The starting design is an antibody Fv, one heavy and one light variable domain, aimed at a DUF771 domain-containing protein from Bacillaceae. All the structures and binding outcomes here are predictions from computer-modelled complexes of target and binder; nothing has been measured. Residues are numbered sequentially along each chain.

Target: MQNKIEITLPEDVLRKLVSEEVSRILKEKEEVGTIWDMQRLCKEWSRSDEWIKNNFLYDMVDQQIAIKEGNKWMFRAKEAKAFINDWFMNRTKRKVF
Starting design, heavy then light: VH: QVQLKQSDAELVKPGASVKISCKASGYTFSARAAHWVKQKPEQGLDWIGYIGPKFGLMKYNEKFKDKVTLTADKSSSTASMHLNSLTSEDSAVYFCKRRGYELEYWGQGTTLTVSS VL: DILMTQSHKFMSTSVGDRVSITCKASQDVDFLLAWYQQKPGRSPKVLIYSASNRYTGVPDRFTGSGSGTDFTLTISNVQSEDLTDYFCQQLLLGPLTFGVGTKLELK

Predicted starting complex, target first:
Amino acid sequence: MQNKIEITLPEDVLRKLVSEEVSRILKEKEEVGTIWDMQRLCKEWSRSDEWIKNNFLYDMVDQQIAIKEGNKWMFRAKEAKAFINDWFMNRTKRKVF
Amino acid sequence: QVQLKQSDAELVKPGASVKISCKASGYTFSARAAHWVKQKPEQGLDWIGYIGPKFGLMKYNEKFKDKVTLTADKSSSTASMHLNSLTSEDSAVYFCKRRGYELEYWGQGTTLTVSS
Amino acid sequence: DILMTQSHKFMSTSVGDRVSITCKASQDVDFLLAWYQQKPGRSPKVLIYSASNRYTGVPDRFTGSGSGTDFTLTISNVQSEDLTDYFCQQLLLGPLTFGVGTKLELK
């Protein structure tokens, strides 16, 4: 499909439509948890952001728990809590995961 | 010990379809995405996409989205990649990989040869 | 797409030397960068994650450094088994792209 109809909307209307769609999506996914920022994750983890970056952030991105939006890290709260609990429970076993 | 076992090498004709599998053993399957990587002879690595069995999410590199379909089966601990409409450009070694807490695991690779 | 550039496709060295392999990202990837070693006919083996952390079992002669866009894998006291291919990969934003690789050869 090469041909398209171009529809040009005023910038303020387009910005509002995108904002409303984002809000709707977030509301639909807010069943049990919220979205955490890095500060909240540090608080829940009782660790610095540097420690988290060096130890877990890579894994949380891989597991689709973390995304970077612009310059801000965002975390799916329920899944991040589960990740922290799973790590803690497996720490003393020293087995392949 | 953790192992990722991939299906055997395939020799196929242009236009055919193929399914490459990657079975995990010795590893709890539920937490980790399976990633797929293509490597042509004497060339670099192309990331194809991933499928996350716990959260049902998947993402494709746009250059492969019409070529590849990724699936995963928790009951068998197997991730699979289906390639359609094969051409000689699809001849490559295909790897699956999965990440653990302190290690990253790669399958042994599956060589696909598309020959007329 | 984030382009990962390894400026030297080939590098020559001698056993016992120190060599540095570079990788540059076309945009900021924070520290979400991995280094891989690949021997002929084998699957890649991860050496470094999060730019500077060695995986279990990786010799300490392998050191990763850098963040943002500029990354370096340094091999001190090069061994004969280290004379093979090295790739970087960014893990921030899909497609999760690799560098084209650097082959380390005997001088």

In the model, the binder sits on a mostly helical face of the target. The light chain covers one side: Asp30 forms a salt bridge with target Lys68, Leu32 and Leu91 rest on target Tyr58, and Leu92 reaches target Lys68 and Trp73. The heavy chain covers the rest. Its Arg99 pairs with target Asp59, His35 hydrogen-bonds to target Asp62, Phe55 lies against target Ile65 and Glu79, and Tyr101 touches target Trp87 and Phe97 while hydrogen-bonding to target Asp86. Each trial below is compared with the reference, meaning the best design so far.

When introduced into this binder together, heavy E102K and light F31D, L91I and L92F are predicted to impair binding to the target. In the reference, light Phe31 lies on target Lys53 and Leu57, Leu91 on Tyr58, and Leu92 on Lys68 and Trp73, while heavy Glu102 has no steady contact. The variant gives no reliable pose, so its new contacts can't be read, and nothing here says which of the four swaps does the harm. The reference stays.

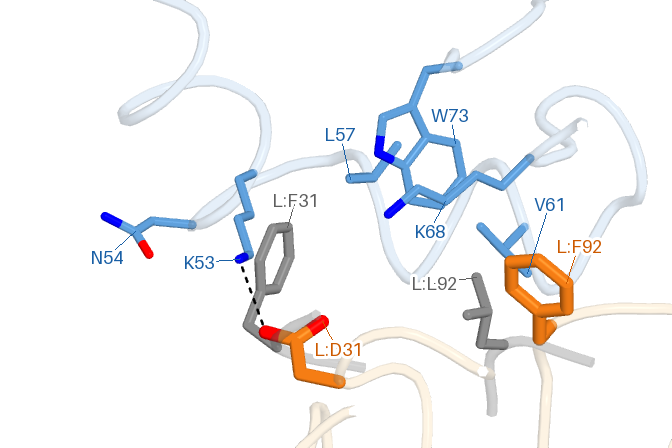
Light L92F and F31D, with the old side chains in gray, the new ones in orange and target residues Lys53, Asn54, Leu57, Val61, Lys68 and Trp73 in blue. These views use one predicted model apiece and draw its polar contacts as dashes; the discussion ignores those that don't recur across predictions.

Heavy Y101N with light D30L and F31W leaves the design a weaker binder, by prediction. Heavy Tyr101 starts out against target Trp87 and Phe97 with a hydrogen bond to Asp86, and light Asp30 holds its salt bridge to target Lys68. The variant's pose can't be trusted, but a likely factor is that Asn has no aromatic ring and Leu no charge, so neither can replace what it removes. The three swaps aren't separated, and the reference stays.

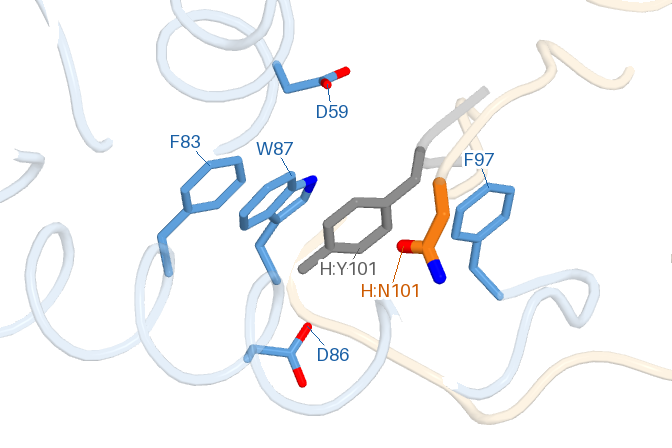
Heavy Y101N laid onto the earlier design's pose, near target Asp59, Phe83, Asp86, Trp87 and Phe97.

The binder bearing heavy L103N and Y105L plus light N53W and L92Y is expected to stick to the target worse than the reference. Only light Leu92, on target Lys68 and Trp73, has a solid contact to lose; light Asn53 just grazes target Asn54. Heavy Leu103 and Tyr105 don't steadily touch the target, so any effect they have may run through the binder's own loop shape. With no dependable pose, that stays a guess. The reference is unchanged.

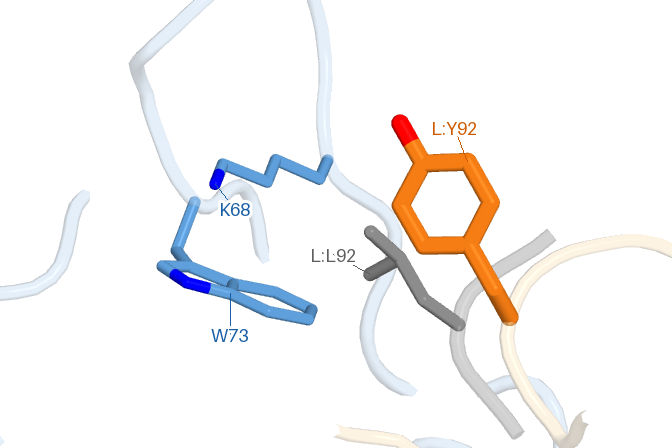
Light L92Y beside target Lys68 and Trp73.

Benchmarked against the reference, the variant with heavy Y101F and light D30E and L91I ranks higher for predicted binding. Heavy Phe101 gives up the hydrogen bond to target Asp86 and the contact with Phe97, but now lies against Phe83, Asp86, Trp87 and Asn90. Light Glu30 keeps the salt bridge to target Lys68 and adds a hydrogen bond and packing to Trp73. Light Ile91 keeps Tyr58 and adds Val61, while light Phe31 lets go of Leu57. One plausible reading is that Glu keeps Asp's charge with a longer reach, though the gain belongs to the trio. All three swaps carry forward as the new reference.

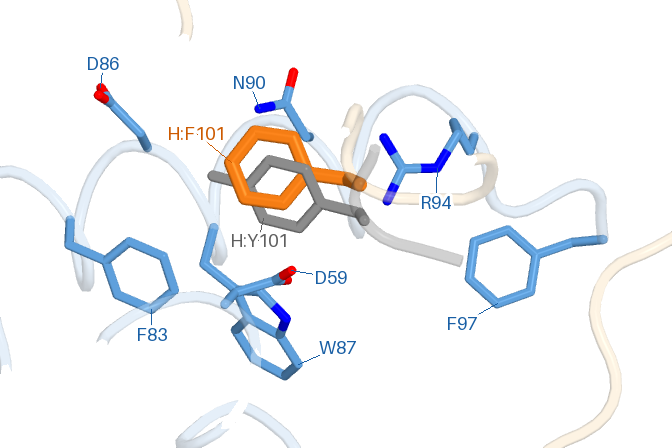
Heavy Y101F with target Asp59, Phe83, Asp86, Trp87, Asn90, Arg94 and Phe97.

When introduced into this binder, light L92F has about no effect on predicted binding to the target. Phe92 keeps its contact with target Lys68 but loses Trp73, and elsewhere heavy Phe55 picks up target Lys78. Both side chains are hydrophobic, which probably explains why the exchange costs so little. The reference keeps Leu92.

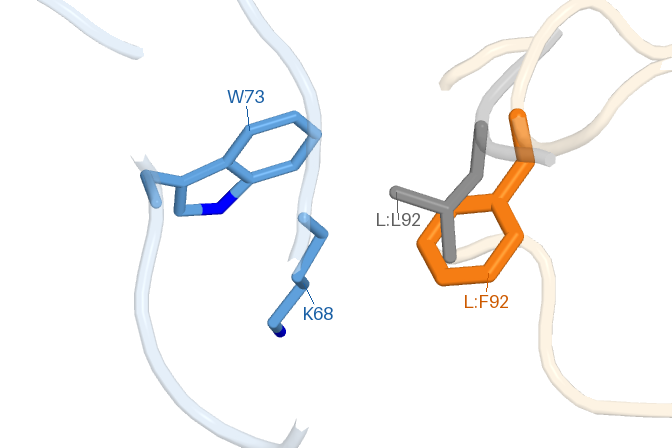
Light L92F beside target Lys68 and Trp73.

Heavy H35Y, F55T and F101P with light L33D leave the design a far weaker binder, by prediction. Before the change, heavy His35 hydrogen-bonds to target Asp62 through both its side chain and its backbone, Phe55 covers Ile65 and Glu79, and Phe101 covers Phe83, Asp86, Trp87 and Asn90. Light Leu33 only brushes Tyr58. Thr and Pro can't offer the aromatic surface that the two Phe residues do, which may be part of the trouble. The pose is unreliable and the swaps are tangled together. The reference stands.

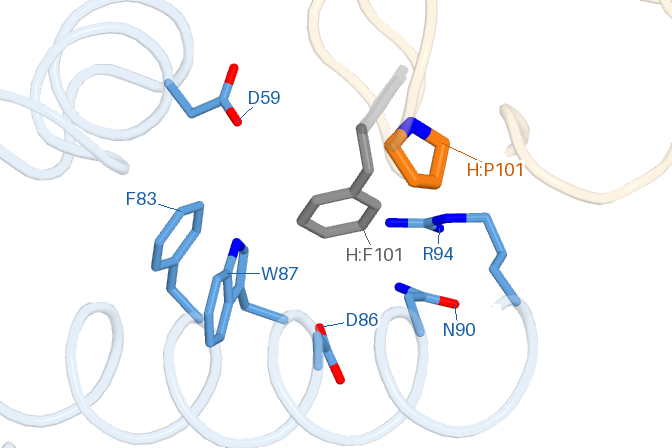
Heavy F101P laid onto the earlier design's pose, near target Asp59, Phe83, Asp86, Trp87, Asn90 and Arg94.

The binder bearing light F31K alone is predicted to stick to the target better than the reference. Phe31 has no steady target contact by this stage, and Lys31 only grazes target Tyr58. Light Ser50 also gains a contact with Tyr58. The credit goes to this one swap, but those contacts are too slim to explain it. Lys31 joins the reference.

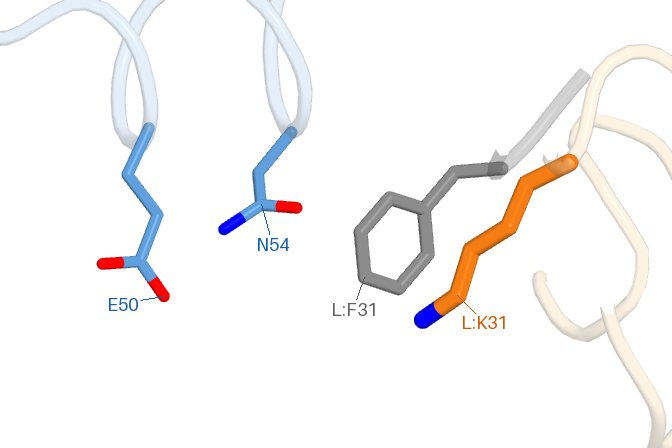
Light F31K near target Glu50 and Asn54.

Benchmarked against the reference, the variant with heavy A33G, F55L and F101Y and light A34F ranks lower for predicted binding. Heavy Ala33 loses its backbone hydrogen bond to target Gln63 on becoming Gly, and Leu55 drops all of Phe55's contacts with Lys78, Glu79 and Ala82. There are gains too: heavy Tyr101 recovers the hydrogen bond to Asp86 and keeps Trp87 and Asn90, light Phe34 rests on Tyr58, and heavy His35 and Arg99 both engage Asp62. Light Ser50 loses Tyr58. The losses seem to outweigh the gains, perhaps because Leu offers less surface than Phe. The reference stays.

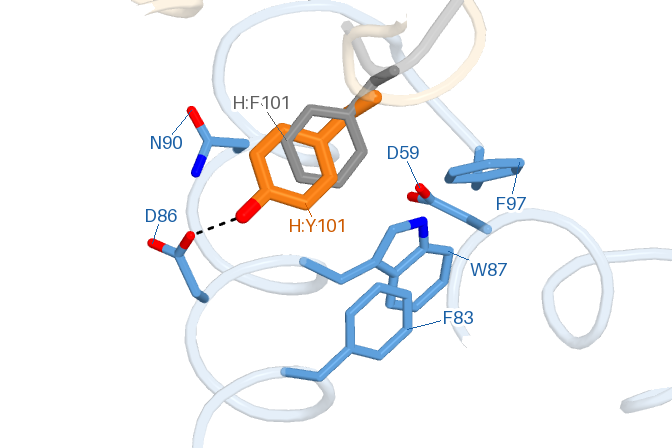
Heavy F101Y with target Asp59, Phe83, Asp86, Trp87, Asn90 and Phe97.

When introduced into this binder, heavy R32H and K59R with light L32M and L33P are predicted to impair binding to the target. Heavy His32 swaps Arg32's packing on target Gln63 for a hydrogen bond to it. Light Met32 gains Leu57 but loses Trp73, light Pro33 loses a faint touch on Tyr58, and heavy Ala33 loses its backbone hydrogen bond to Gln63. Heavy Arg59 ends up near target Arg76, where like charges probably repel. No single swap can be blamed, and the reference holds.

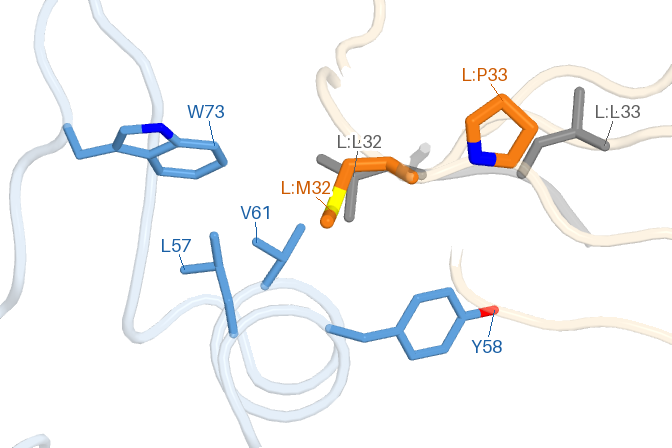
Light L32M and L33P with target Leu57, Tyr58, Val61 and Trp73.

Heavy F29W and Y50F with light I91S and L92D leave the design a far weaker binder, by prediction. In the reference, the heavy Tyr50 side chain hydrogen-bonds to the backbone of target Gln63 and packs against Gln63 and Gln64. Light Ile91 covers Tyr58, Val61 and Asp62, and Leu92 covers Lys68 and Trp73. Heavy Phe29 has no steady contact. Ser and Asp put polar groups where the light chain had been hydrophobic, a likely contributor, and Phe50 has no hydroxyl for that hydrogen bond. Without a sound pose, the damage can't be divided up. The reference stays.

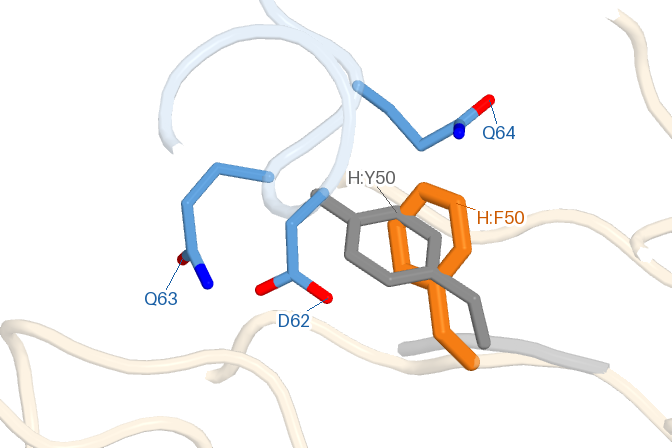
Heavy Y50F laid onto the earlier design's pose, near target Asp62, Gln63 and Gln64.

The binder bearing heavy R99L with light L92F and G94E is expected to stick to the target worse than the reference. Heavy Arg99 forms a salt bridge with target Asp59 and packs on Tyr58 and Asp62; Leu can't carry that charge. Light Leu92 touches Lys68 and Trp73, and Gly94 nothing steady. The pose is again unusable, so the cause stays open, and so does the reference's claim to its place: it isn't displaced.

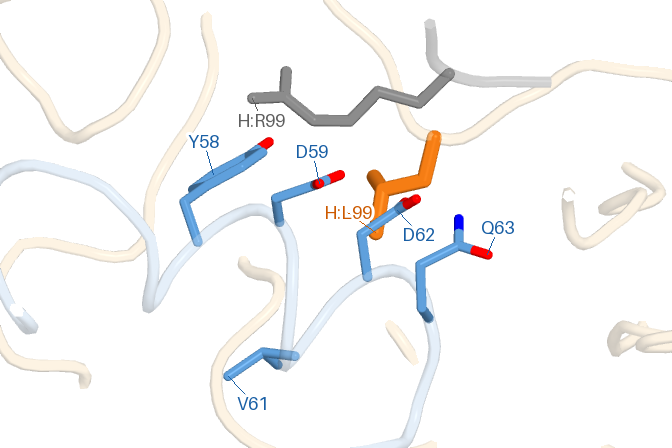
Heavy R99L laid onto the earlier design's pose, near target Tyr58, Asp59, Val61, Asp62 and Gln63.

Benchmarked against the reference, the heavy R99L variant ranks lower for predicted binding. This time the swap is alone and the pose is readable. Leu99 still packs on target Tyr58 and Asp62, but the salt bridge to Asp59 is gone, the likeliest reason for the drop. Heavy His35 gains packing on Asp62, while heavy Ala33 loses its backbone hydrogen bond to Gln63 and light Ser50 its touch on Tyr58. Arg99 stays in the reference.

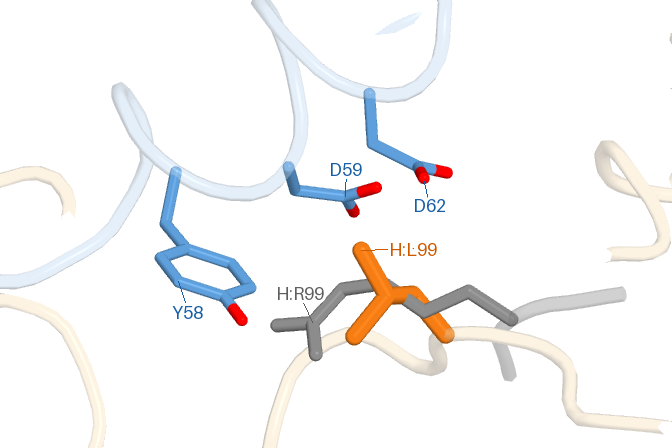
Heavy R99L with target Tyr58, Asp59 and Asp62.

When introduced into this binder, heavy Y27I, F55D and R99Y are predicted to impair binding to the target. Tyr27 has no steady contact to lose, but Phe55 lies on target Lys78, Glu79 and Ala82, and Arg99 has its salt bridge to Asp59. Asp55 would bring a negative charge toward Glu79, a plausible problem, though the variant has no reliable pose to confirm it. The reference is unchanged.

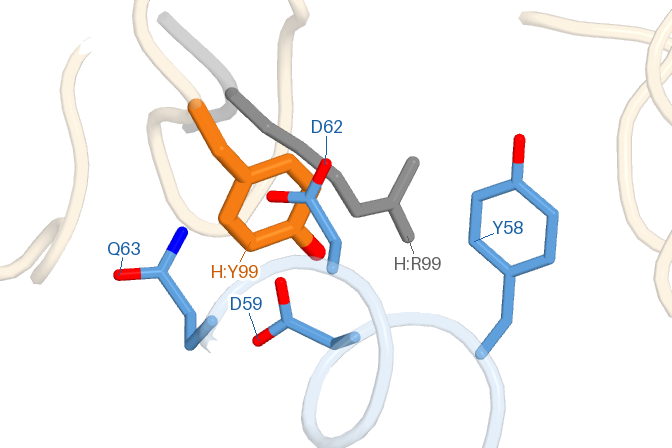
Heavy R99Y laid onto the earlier design's pose, near target Tyr58, Asp59, Asp62 and Gln63.

Heavy F55L by itself leaves the design a weaker binder, by prediction. Leu55 loses every steady contact Phe55 had with target Lys78, Glu79 and Ala82, and packing by heavy His35 on Asp62 doesn't make up for it. The smaller, non-aromatic side chain probably covers too little here. Phe55 stays in the reference.

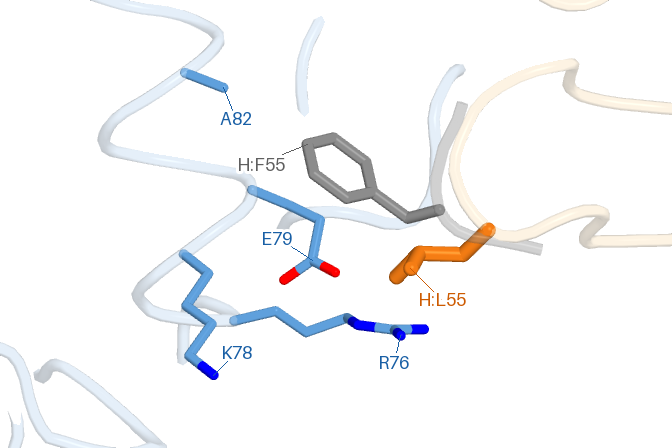
Heavy F55L with target Arg76, Lys78, Glu79 and Ala82.

The binder bearing heavy G52N, F55L and R99L together is predicted to stick to the target better than the reference. The Asn52 side chain hydrogen-bonds to the backbone of target Gln63 and to Gln64, where Gly52 had no steady contact. Leu55 now packs on Gln64 and Glu79, and Leu99 on Asp59 and Asp62, though the Arg99 salt bridge and the Ala33 backbone hydrogen bond are lost. Both Leu swaps rank worse alone, so Asn52's polar contacts may compensate, or the three may simply suit each other; Asn52 is never tested alone. All three enter the reference.

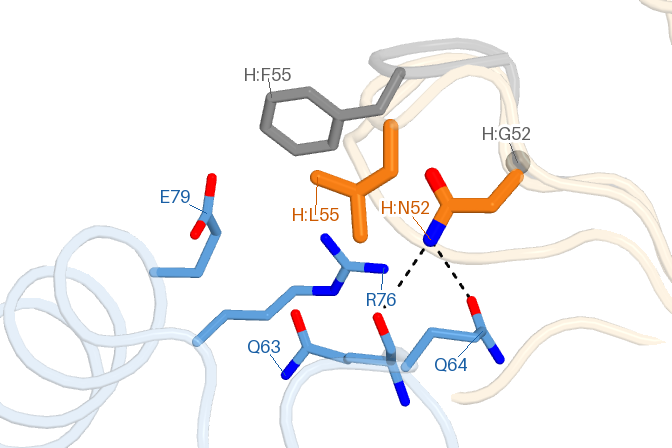
Heavy F55L and G52N, with the old binder laid onto the new pose, near target Gln63, Gln64, Arg76 and Glu79.

Benchmarked against the reference, the variant with heavy F29I and light L33V, L92F and G94E ranks higher for predicted binding. The swapped positions barely change their contacts: light Phe92 keeps target Lys68 and Trp73, Val33 still grazes Tyr58, and heavy Ile29 and light Glu94 touch nothing steadily. The changes come elsewhere in the heavy chain. Arg32 moves its salt bridge from Asp59 to Asp86, Ala33 regains its backbone hydrogen bond to Gln63, and Leu55 adds Arg76. Why these swaps would cause that isn't clear from the contacts. All four carry forward.

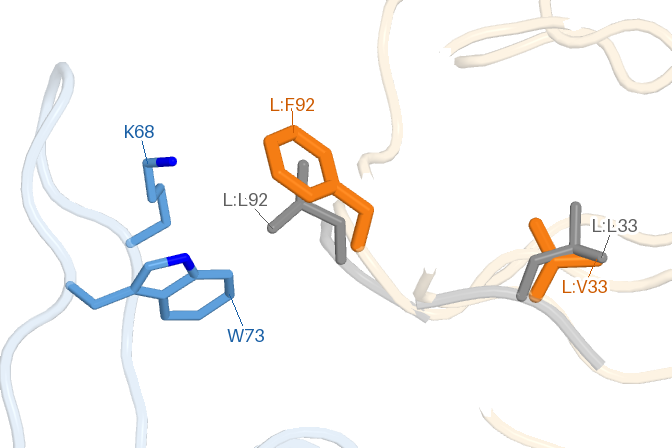
Light L92F and L33V beside target Lys68 and Trp73.

That last variant is the overall best, and it's predicted to bind far better than the starting design.

Final design, heavy then light: VH: QVQLKQSDAELVKPGASVKISCKASGYTISARAAHWVKQKPEQGLDWIGYINPKLGLMKYNEKFKDKVTLTADKSSSTASMHLNSLTSEDSAVYFCKRLGFELEYWGQGTTLTVSS VL: DILMTQSHKFMSTSVGDRVSITCKASQDVEKLVAWYQQKPGRSPKVLIYSASNRYTGVPDRFTGSGSGTDFTLTISNVQSEDLTDYFCQQIFLEPLTFGVGTKLELK

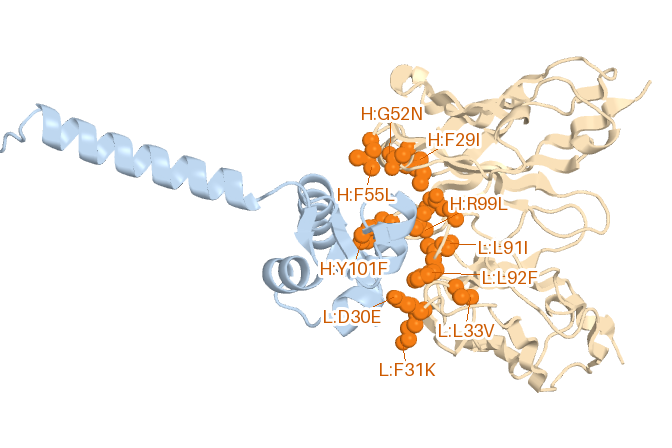
The whole final complex, target in pale blue and binder in pale orange, with side chains that differ from the start shown as orange spheres.

So what does this target want? The predictions favor a hydrophobic light-chain patch over target Tyr58, Val61 and Trp73: Leu32, Ile91, and Leu or Phe at 92, which look interchangeable when tested alone. Beside it, an acid at light 30 suits target Lys68. Light Lys31 is favored on its own evidence, though the reason is unclear.

On the heavy chain, position 101 favors an aromatic residue against target Trp87 and Asn90; Asn and Pro appear only in losing combinations. Polar side chains suit the stretch around target Asp62 to Gln64: His35, Tyr50 and Asn52 all hydrogen-bond there. Basic residues suit the target's acids, with Arg32 on Asp86 and Lys97 on Asp62 in the final model.

Heavy 55 and 99 depend on context. Leu at either one is predicted to hurt alone, yet both sit in the best design alongside Asn52, so treat the three as a set. The predictions give reason to avoid polar or acidic residues in the light-chain patch, an acid at heavy 55 near target Glu79, and extra positive charge near target Arg76, but each of those warnings comes from swaps made together, so hold them loosely.